Mutating an antibody against a thioredoxin fold protein

An alanine near the end of a helix is the landmark of this site, its lone methyl group offering a small nonpolar surface that larger side chains can approach closely. It belongs to the target, a thioredoxin fold domain-containing protein from Acytosteliaceae. The binder is an antibody Fv, with VH and VL each numbered sequentially. All structures and effects on binding here are computed, not measured, and may be mistaken.

Target sequence: MAKQTLRITSTDQFESTVAQALATSDPVFVVFISTLNEDGIFWCPDCRVSDPVFKKAFDELENYCLVECAIQRDGYKGNPEHPYRTHPRIQLKGIPTLMSWKQDTQSKFAEDECGNFEKVSAFLKANL

Starting design: VH: QVQLVQSGGGLVKPGGSLRLSCAASGFSLSKNIMSWIRQAPGKGLEWVSDIIARLNRTEYADFVKGRLTISRDNVKNSMYLHMNSLRVEDTAVYYCARRDFFGIVWGQGTLVTVSA VL: EIVMTQSPGTLSLSPGETATLSCRASQMAIDGFVAWYQQRRGQAPRLLIYGASNRATDTPDRFRGSGSGTDFILTISRLEPEDFAVYYCQYNVVFSTTFGQGTKLEIK

The predicted pose of the binder on its target:
């Protein structure tokens, strides 16, 4: 197994998708990122900055599964009950967020540093 | 070359037991999802069981739970289906399989016939 | 659990024609988990399409997978004699993978 990216847009798909990723791959990473708006760009400005950083950092790796969780603005902004915010292992505070995901544990990368290639790259390598 | 070679089928009376074997070569069972899938004569494919090495888990279809047990032997690089309390409706070709995103590597199939 | 329902049950066509086989998921499916298999008489199934639309190694280009969400299609153009077989779709998810009931493609 080399590299795989699984993209989901529904929170109901999260558990089955990470279970599949864990079953077939090691390491597994999760990223929470906005959907695109009508102009074809991320509705979340921070995601516009972080996306090329993530792409570059993951291109350095040989083997992984990345689960991309796309978040629509409607139902997320201003909603403390969003399933990713209330999820006990995610506890999403903002987007973008990058995580390392294991069967029983997880690690979360600092949200405000997702635009920093060196720190993102170091996080990925520390969680191989 | 990746291969799955099956053995252990045959004719058995209702209520009887069999053990099906699946020997893998070209890859390690200890790092893969392995499945049993069956096909009754003239019928479709039906999932029976998974053994998922990375998660240290086994799962079974509801219709066989309690009667069939999947196991593996990493030293022999082999997987087994232990079949007990067999019923006529368990008559099928049983395939062992390796599963991943890109596809399934299938064994050649082993016929199990349950008949009085 | 996602149920995959195939239609038609049987499709009778001649060589050279185009076959269209349908697979419907009972709820929104992740496209990356949808696969198609061919099973010729007396043989184990063979993977044709993975991830809804990607041809497996050795799958001829006349086989095309398409669709998303709940509706998935296998199209076989310019049917060859060896294409007359049974086709299964699968939702390839750990813990409870499901197969469609199959579509038999038979020669008219």
């Amino acid at each position: 197994m080399a590299k795989q990216t699984l993209r989901i847009t529904s929170t109901d798909q999260f558990e089955s998708t990470v279970a599949q990723a864990l079953a077939t791959s090691d390491p597994v990473f999760v990223v929470f990122i906005s959907t695109l708006n009508e102009d074809g760009i991320f509705w979340c400005p921070d995601c516009r900055v972080s996306d090329p950083v993530f792409k570059k950092a993951f291109d350095e790796l040989e083997n992984y599964c990345l689960v991309e969780c796309a978040i629509q603005r409607d139902g997320y902004k201003g909603n403390p009950e969003h399933p990713y915010r209330t999820h006990p292992r995610i506890q999403l505070k903002g987007i973008p967020t990058l995580m390392s995901w294991k069967q029983d544990t997880q690690s979360k990368f600092a949200e405000d540093e997702c635009g920093n290639f060196e720190k993102v790259s170091a996080f990925l390598k520390a969680n191989l | 070359q990746v291969q799955l070679v099956q053995s252990g089928g045959g004719l058995v009376k209702p209520g009887g037991s069999l053990r099906l074997s699946c020997a893998a070569s070209g890859f390690s069972l200890s790092k893969n999802i392995m499945s049993w899938i069956r096909q009754a004569p003239g019928k479709g494919l039906e999932w029976v069981s998974d053994i998922i090495a990375r998660l240290n888990r086994t799962e079974y279809a509801d219709f066989v739970k309690g009667r069939l047990t999947i196991s593996r032997d990493n030293v022999k690089n082999s997987m087994y289906l232990h079949m007990n309390s067999l019923r006529v409706e368990d008559t099928a070709v049983y395939y062992c399989a390796r599963r991943d995103f890109f596809g399934i590597v299938w064994g050649q199939g082993t016929l199990v016939t349950v008949s009085a | 659990e996602i149920v995959m329902t195939q239609s038609p049950g049987t499709l009778s066509l001649s060589p050279g024609e185009t076959a269209t086989l349908s697979c419907r998921a009972s709820q929104m499916a992740i496209d990356g988990f949808v696969a198609w298999y061919q099973q010729r008489r007396g043989q184990a199934p063979r993977l044709l399409i993975y991830g809804a639309s990607n041809r497996a190694t050795d799958t001829p280009d006349r086989f095309r997978g398409s669709g998303s969400g709940t509706d998935f299609i296998l199209t076989i153009s310019r049917l060859e004699p060896e294409d007359f077989a049974v086709y299964y779709c699968q939702y390839n998810v750990v813990f409870s993978t499901t197969f469609g009931q199959g579509t038999k493609l038979e020669i008219k």

That alanine is target A23, and at the start VH I33, I52, R54 and L55 gather around it, along with VL V94. VL I30 and F33 meet the target earlier along the helix and on a nearby strand, while VH F101 and F102 reach its N-terminus.

1. Q: What happens with I to Y at position 52 and F to M at position 101, both in VH? A: The design ranks far worse than the start. VH I52, in CDR-H2, rests against target A23, and VH F101, in CDR-H3, covers target M1, Q4, L6 and Q20. The mutant cannot be placed reliably. Tyrosine may crowd the alanine, or methionine may be a poor substitute for a flat ring, but the two effects cannot be separated.

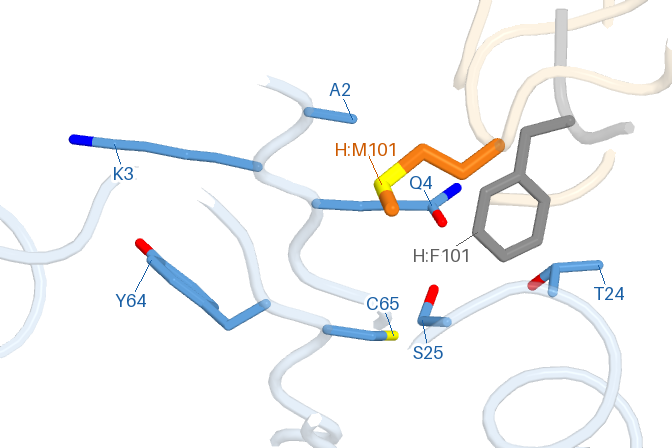
VH F to M at position 101, with the old side chain gray, the new one orange, and target residues including Q4, T24, S25 and C65 blue. Here and below, any dashes link polar atoms that lie close in one sampled model; the text counts only contacts that most of the models share.

2. Q: How does L to N at position 55 of VH fare? A: Predicted binding is greatly reduced. This CDR-H2 leucine lies against target L22, A23 and Q103, with a backbone hydrogen bond to Q103. The mutant has no dependable pose. Asparagine is similar in size but polar, so the likely cost is lost hydrophobic contact.

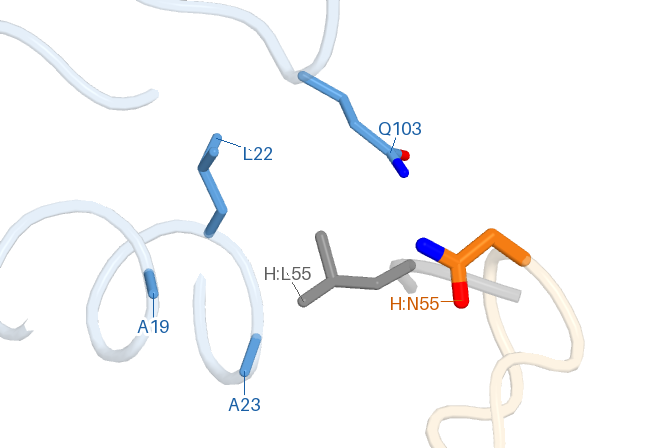
VH L to N at position 55, overlaid on the earlier pose beside target A19, L22, A23 and Q103.

3. Q: What follows from F to Y at position 101 of VH? A: The design scores below the working design, which is still the start. Phenylalanine contacts target M1, Q4, L6 and Q20, whereas the tyrosine's placement is uncertain. Only a hydroxyl is added, which suggests that this partly nonpolar patch lacks room or a hydrogen-bond partner for it.

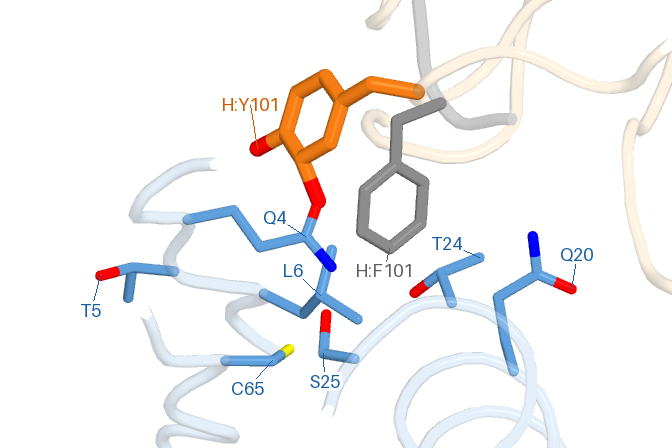
VH F to Y at position 101, with target Q4, L6, Q20, S25 and C65.

4. Q: What about V to N at position 94 of VL? A: This is expected to be a much weaker binder. The CDR-L3 valine sits against target A19, Q20 and A23 and makes a backbone hydrogen bond to Q20. No trustworthy pose emerges with asparagine. An amide facing those alanines would probably shed water without gaining partners in return.

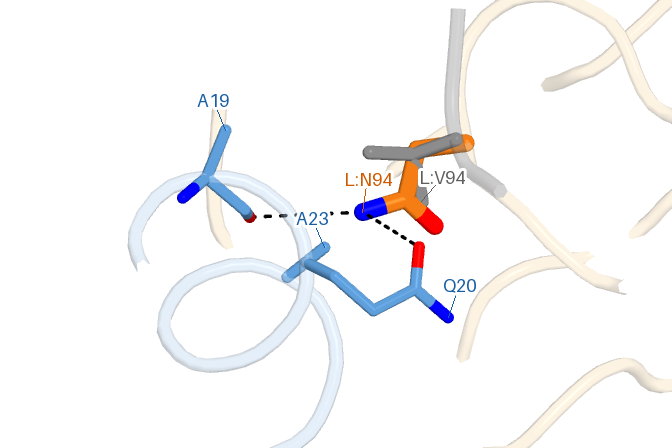
VL V to N at position 94, with target A19, Q20 and A23.

5. Q: What does T to I at position 58 of VH do? A: Predicted binding is essentially unchanged, and the mutation is not kept. Neither side chain at this CDR-H2 position touches the target consistently. Elsewhere, VL N92 gains a backbone hydrogen bond to target Q20, while VH F101 loses target Q20 and VL V94 loses target A19.

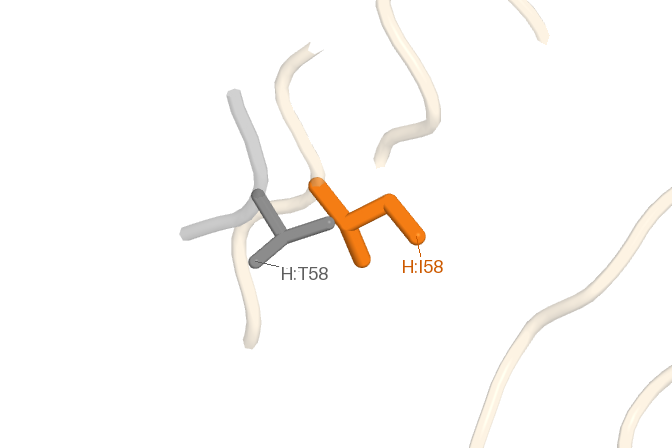
VH T to I at position 58, with no target residue near enough to draw.

6. Q: How do I to R at position 52 of VH and F to W at position 33 of VL fare together? A: The design scores far below the working design. VH I52 touches target A23, and VL F33, in CDR-L1, touches target L6 and Q20. The new contacts cannot be modelled with confidence. A charge beside the alanine, an oversized ring, or both could be responsible.

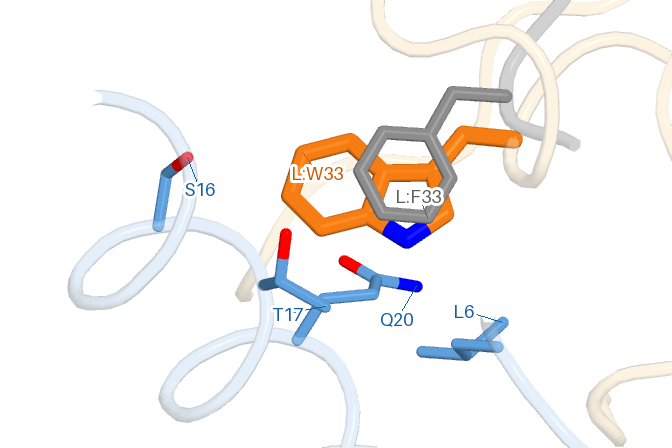
VL F to W at position 33, with target L6, S16, T17 and Q20.

7. Q: What is the effect of L to S at position 55 of VH? A: The design ranks far worse. Leucine's contacts with target L22, A23 and Q103 give way to an uncertain pose. Serine and asparagine differ in size yet both fare badly, suggesting that the end of this helix favors a nonpolar partner.

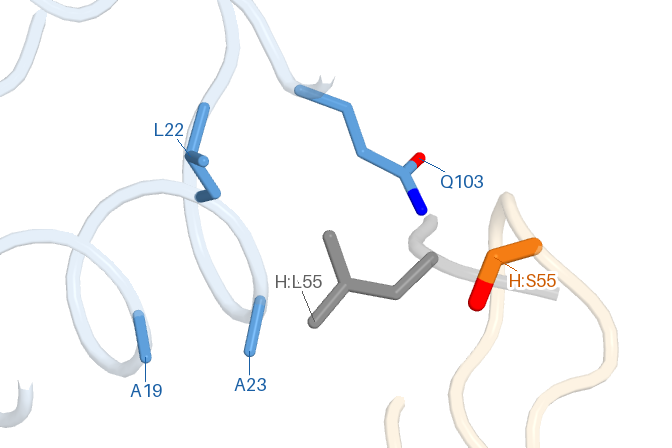
VH L to S at position 55, overlaid on the earlier pose beside target A19, L22, A23 and Q103.

8. Q: What happens with R to H at position 54 of VH? A: Predicted binding is sharply reduced. The CDR-H2 arginine stretches along target A23, T24 and S25, where the helix becomes a loop. The mutant has no reliable placement. Histidine may lack the reach, although the loss of positive charge could also matter.

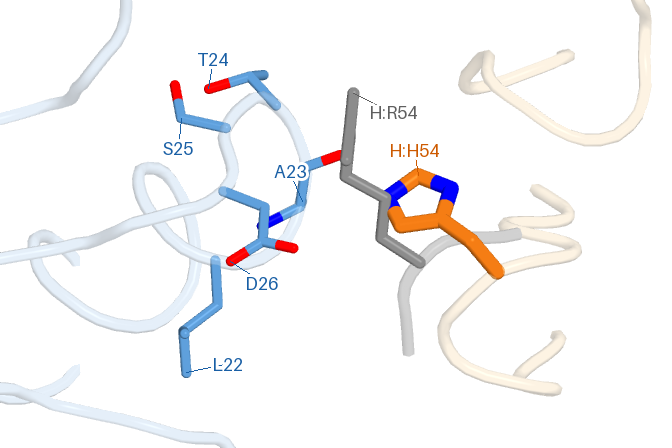
VH R to H at position 54, overlaid on the earlier pose beside target L22 through D26.

9. Q: How does G to N at position 32 of VL fare? A: It scores above the start and becomes the working design. This CDR-L1 glycine makes no lasting contact, whereas asparagine reaches target L6 on the strand. The added side chain plausibly fills unused space at the interface.

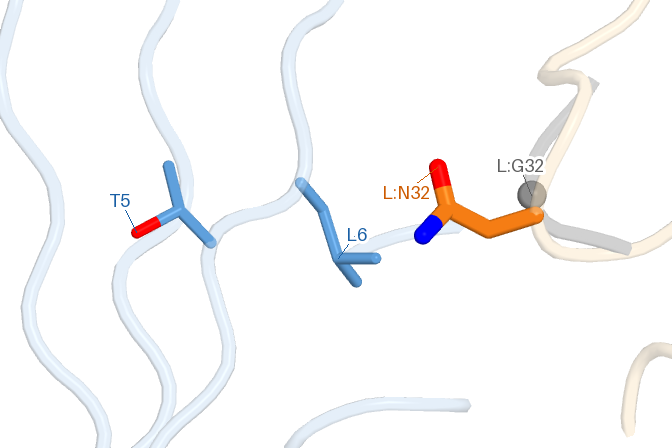
VL G to N at position 32, with target T5 and L6.

10. Q: What about I to N at position 30 of VL? A: Predicted binding is improved, and the mutation is carried forward. In the working design, this CDR-L1 isoleucine leans on target I8, Q13 and T17. Asparagine instead hydrogen-bonds to T17, so an amide seems to suit this fairly polar stretch of helix. Elsewhere, VH F102 gains contact with target M1 and VL F33 with target T17, while VL M28 loses a backbone hydrogen bond to target Q13.

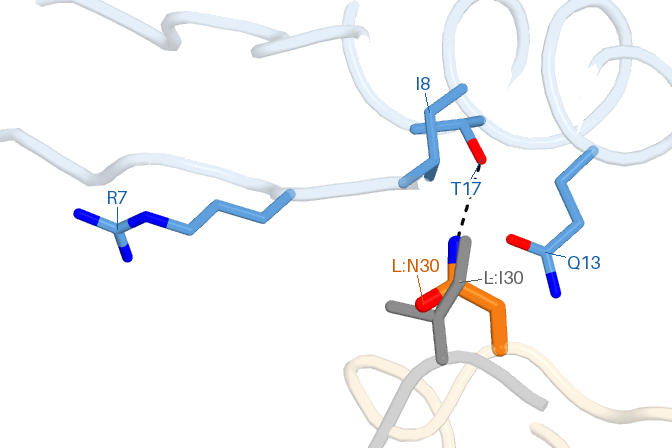
VL I to N at position 30, with target R7, I8, Q13 and T17.

11. Q: What does F to Y at position 33 of VL do? A: The result is expected to be a much weaker binder than the working design. Phenylalanine nestles among target L6, T17 and Q20, between strand and helix, and the mutant cannot be positioned with confidence. The space may be too snug for anything larger, which would also fit the tryptophan in design 6.

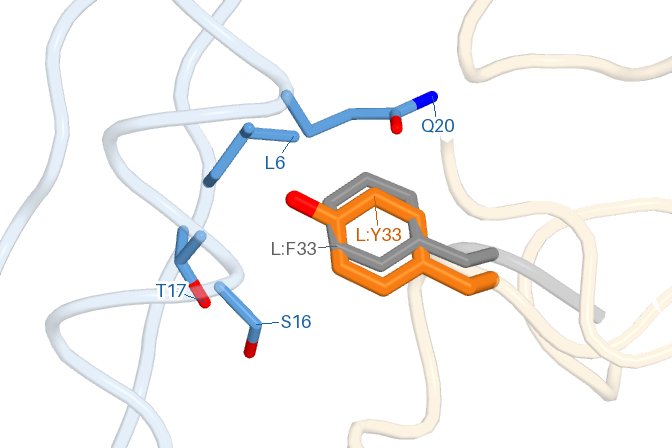
VL F to Y at position 33, with target L6, S16, T17 and Q20.

12. Q: What follows from N to I at position 30 and V to L at position 93, both in VL? A: The design ranks worse and is set aside. VL I30 touches target Q13 but gives up the hydrogen bond to T17. In CDR-L3, L93 settles against target S16 and Q20, which valine only grazes. VL N92 also gains a backbone hydrogen bond to target Q20, and VH F102 shifts from target M1 to Q4. Design 10 points to the reversal at position 30 as a likely cost, leaving leucine's own effect unknown.

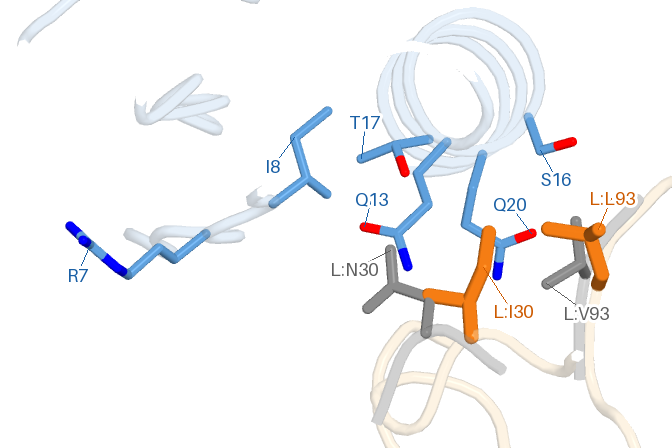
VL N to I at position 30 and V to L at position 93, with target I8, Q13, S16, T17 and Q20.

13. Q: What is the effect of F to M at position 102 of VH? A: Predicted binding is about unchanged, and phenylalanine stays. The CDR-H3 ring touches target M1, while the replacement holds no steady contact. That contact at the target's tip therefore appears to contribute little.

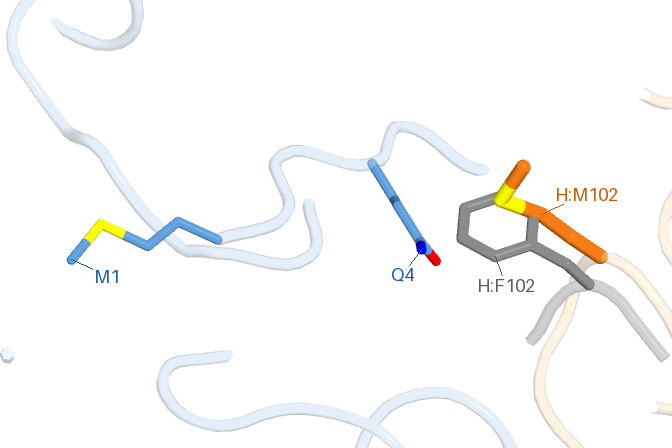
VH F to M at position 102, with target M1 and Q4.

14. Q: How do I to V at position 33 of VH and V to F at position 93 of VL fare together? A: The design scores far above the working design, and both mutations are kept. In CDR-H1, the smaller V33 still touches target A23. VL F93 rests on target S16, which valine only brushes. VL N92 gains a backbone hydrogen bond to target Q20, VL F33 trades target L6 and T17 for S16, and VH F102 leaves target M1. The new ring may cover more of the helix, and the shorter VH side chain may ease the fit, but neither mutation is tested alone.

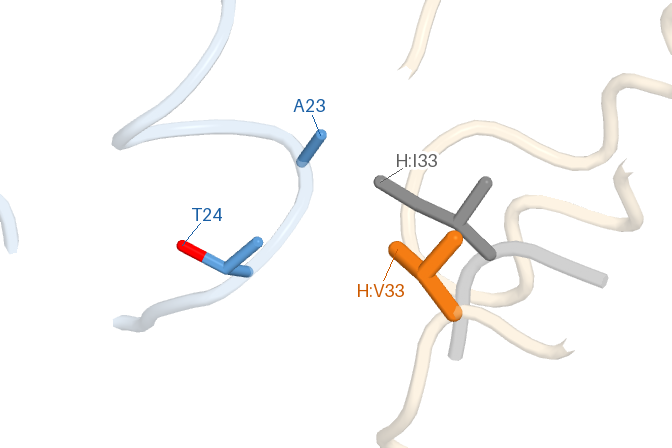
VH I to V at position 33, with target A23 and T24.

Design 14 is the best overall and is expected to be a far stronger binder than the start. It carries VH V33 with VL N30, N32 and F93.

Final design: VH: QVQLVQSGGGLVKPGGSLRLSCAASGFSLSKNVMSWIRQAPGKGLEWVSDIIARLNRTEYADFVKGRLTISRDNVKNSMYLHMNSLRVEDTAVYYCARRDFFGIVWGQGTLVTVSA VL: EIVMTQSPGTLSLSPGETATLSCRASQMANDNFVAWYQQRRGQAPRLLIYGASNRATDTPDRFRGSGSGTDFILTISRLEPEDFAVYYCQYNFVFSTTFGQGTKLEIK

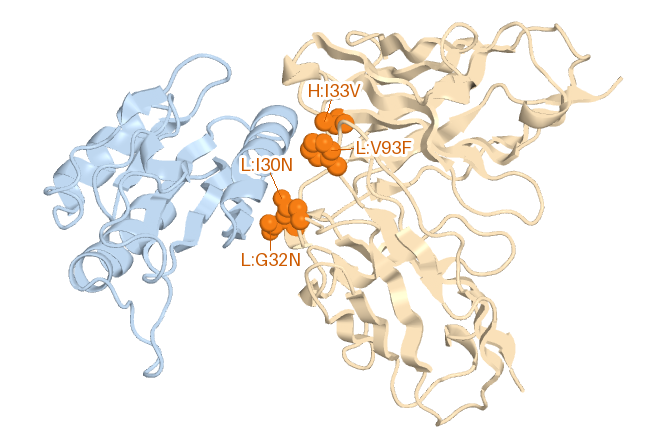
The whole final complex, with the target pale blue, the binder pale orange, and side chains that differ from the start as orange spheres.

Around target A23, the predictions favor aliphatic side chains at VH 33, 52 and 55, with a long arginine at VH 54. They favor valine at VL 94, which joins VL N92 in making backbone hydrogen bonds to target Q20. Phenylalanine is preferred at VL 33, against target S16 and Q20, and at VH 101, which ends up against target Q4, S25 and C65. VL F93 over target S16 is favored in combination with VH V33.

Toward the other end of the site, the predictions favor asparagines: VL N30 hydrogen-bonds to target T17, and VL N32 touches target L6 and, in the final model, bonds to the backbone of R7. VH 58 and 102 seem to matter little. The mutations to avoid, by these predictions, are small polar residues at VH 55, asparagine at VL 94, histidine at VH 54, and tyrosine at VH 101 or VL 33.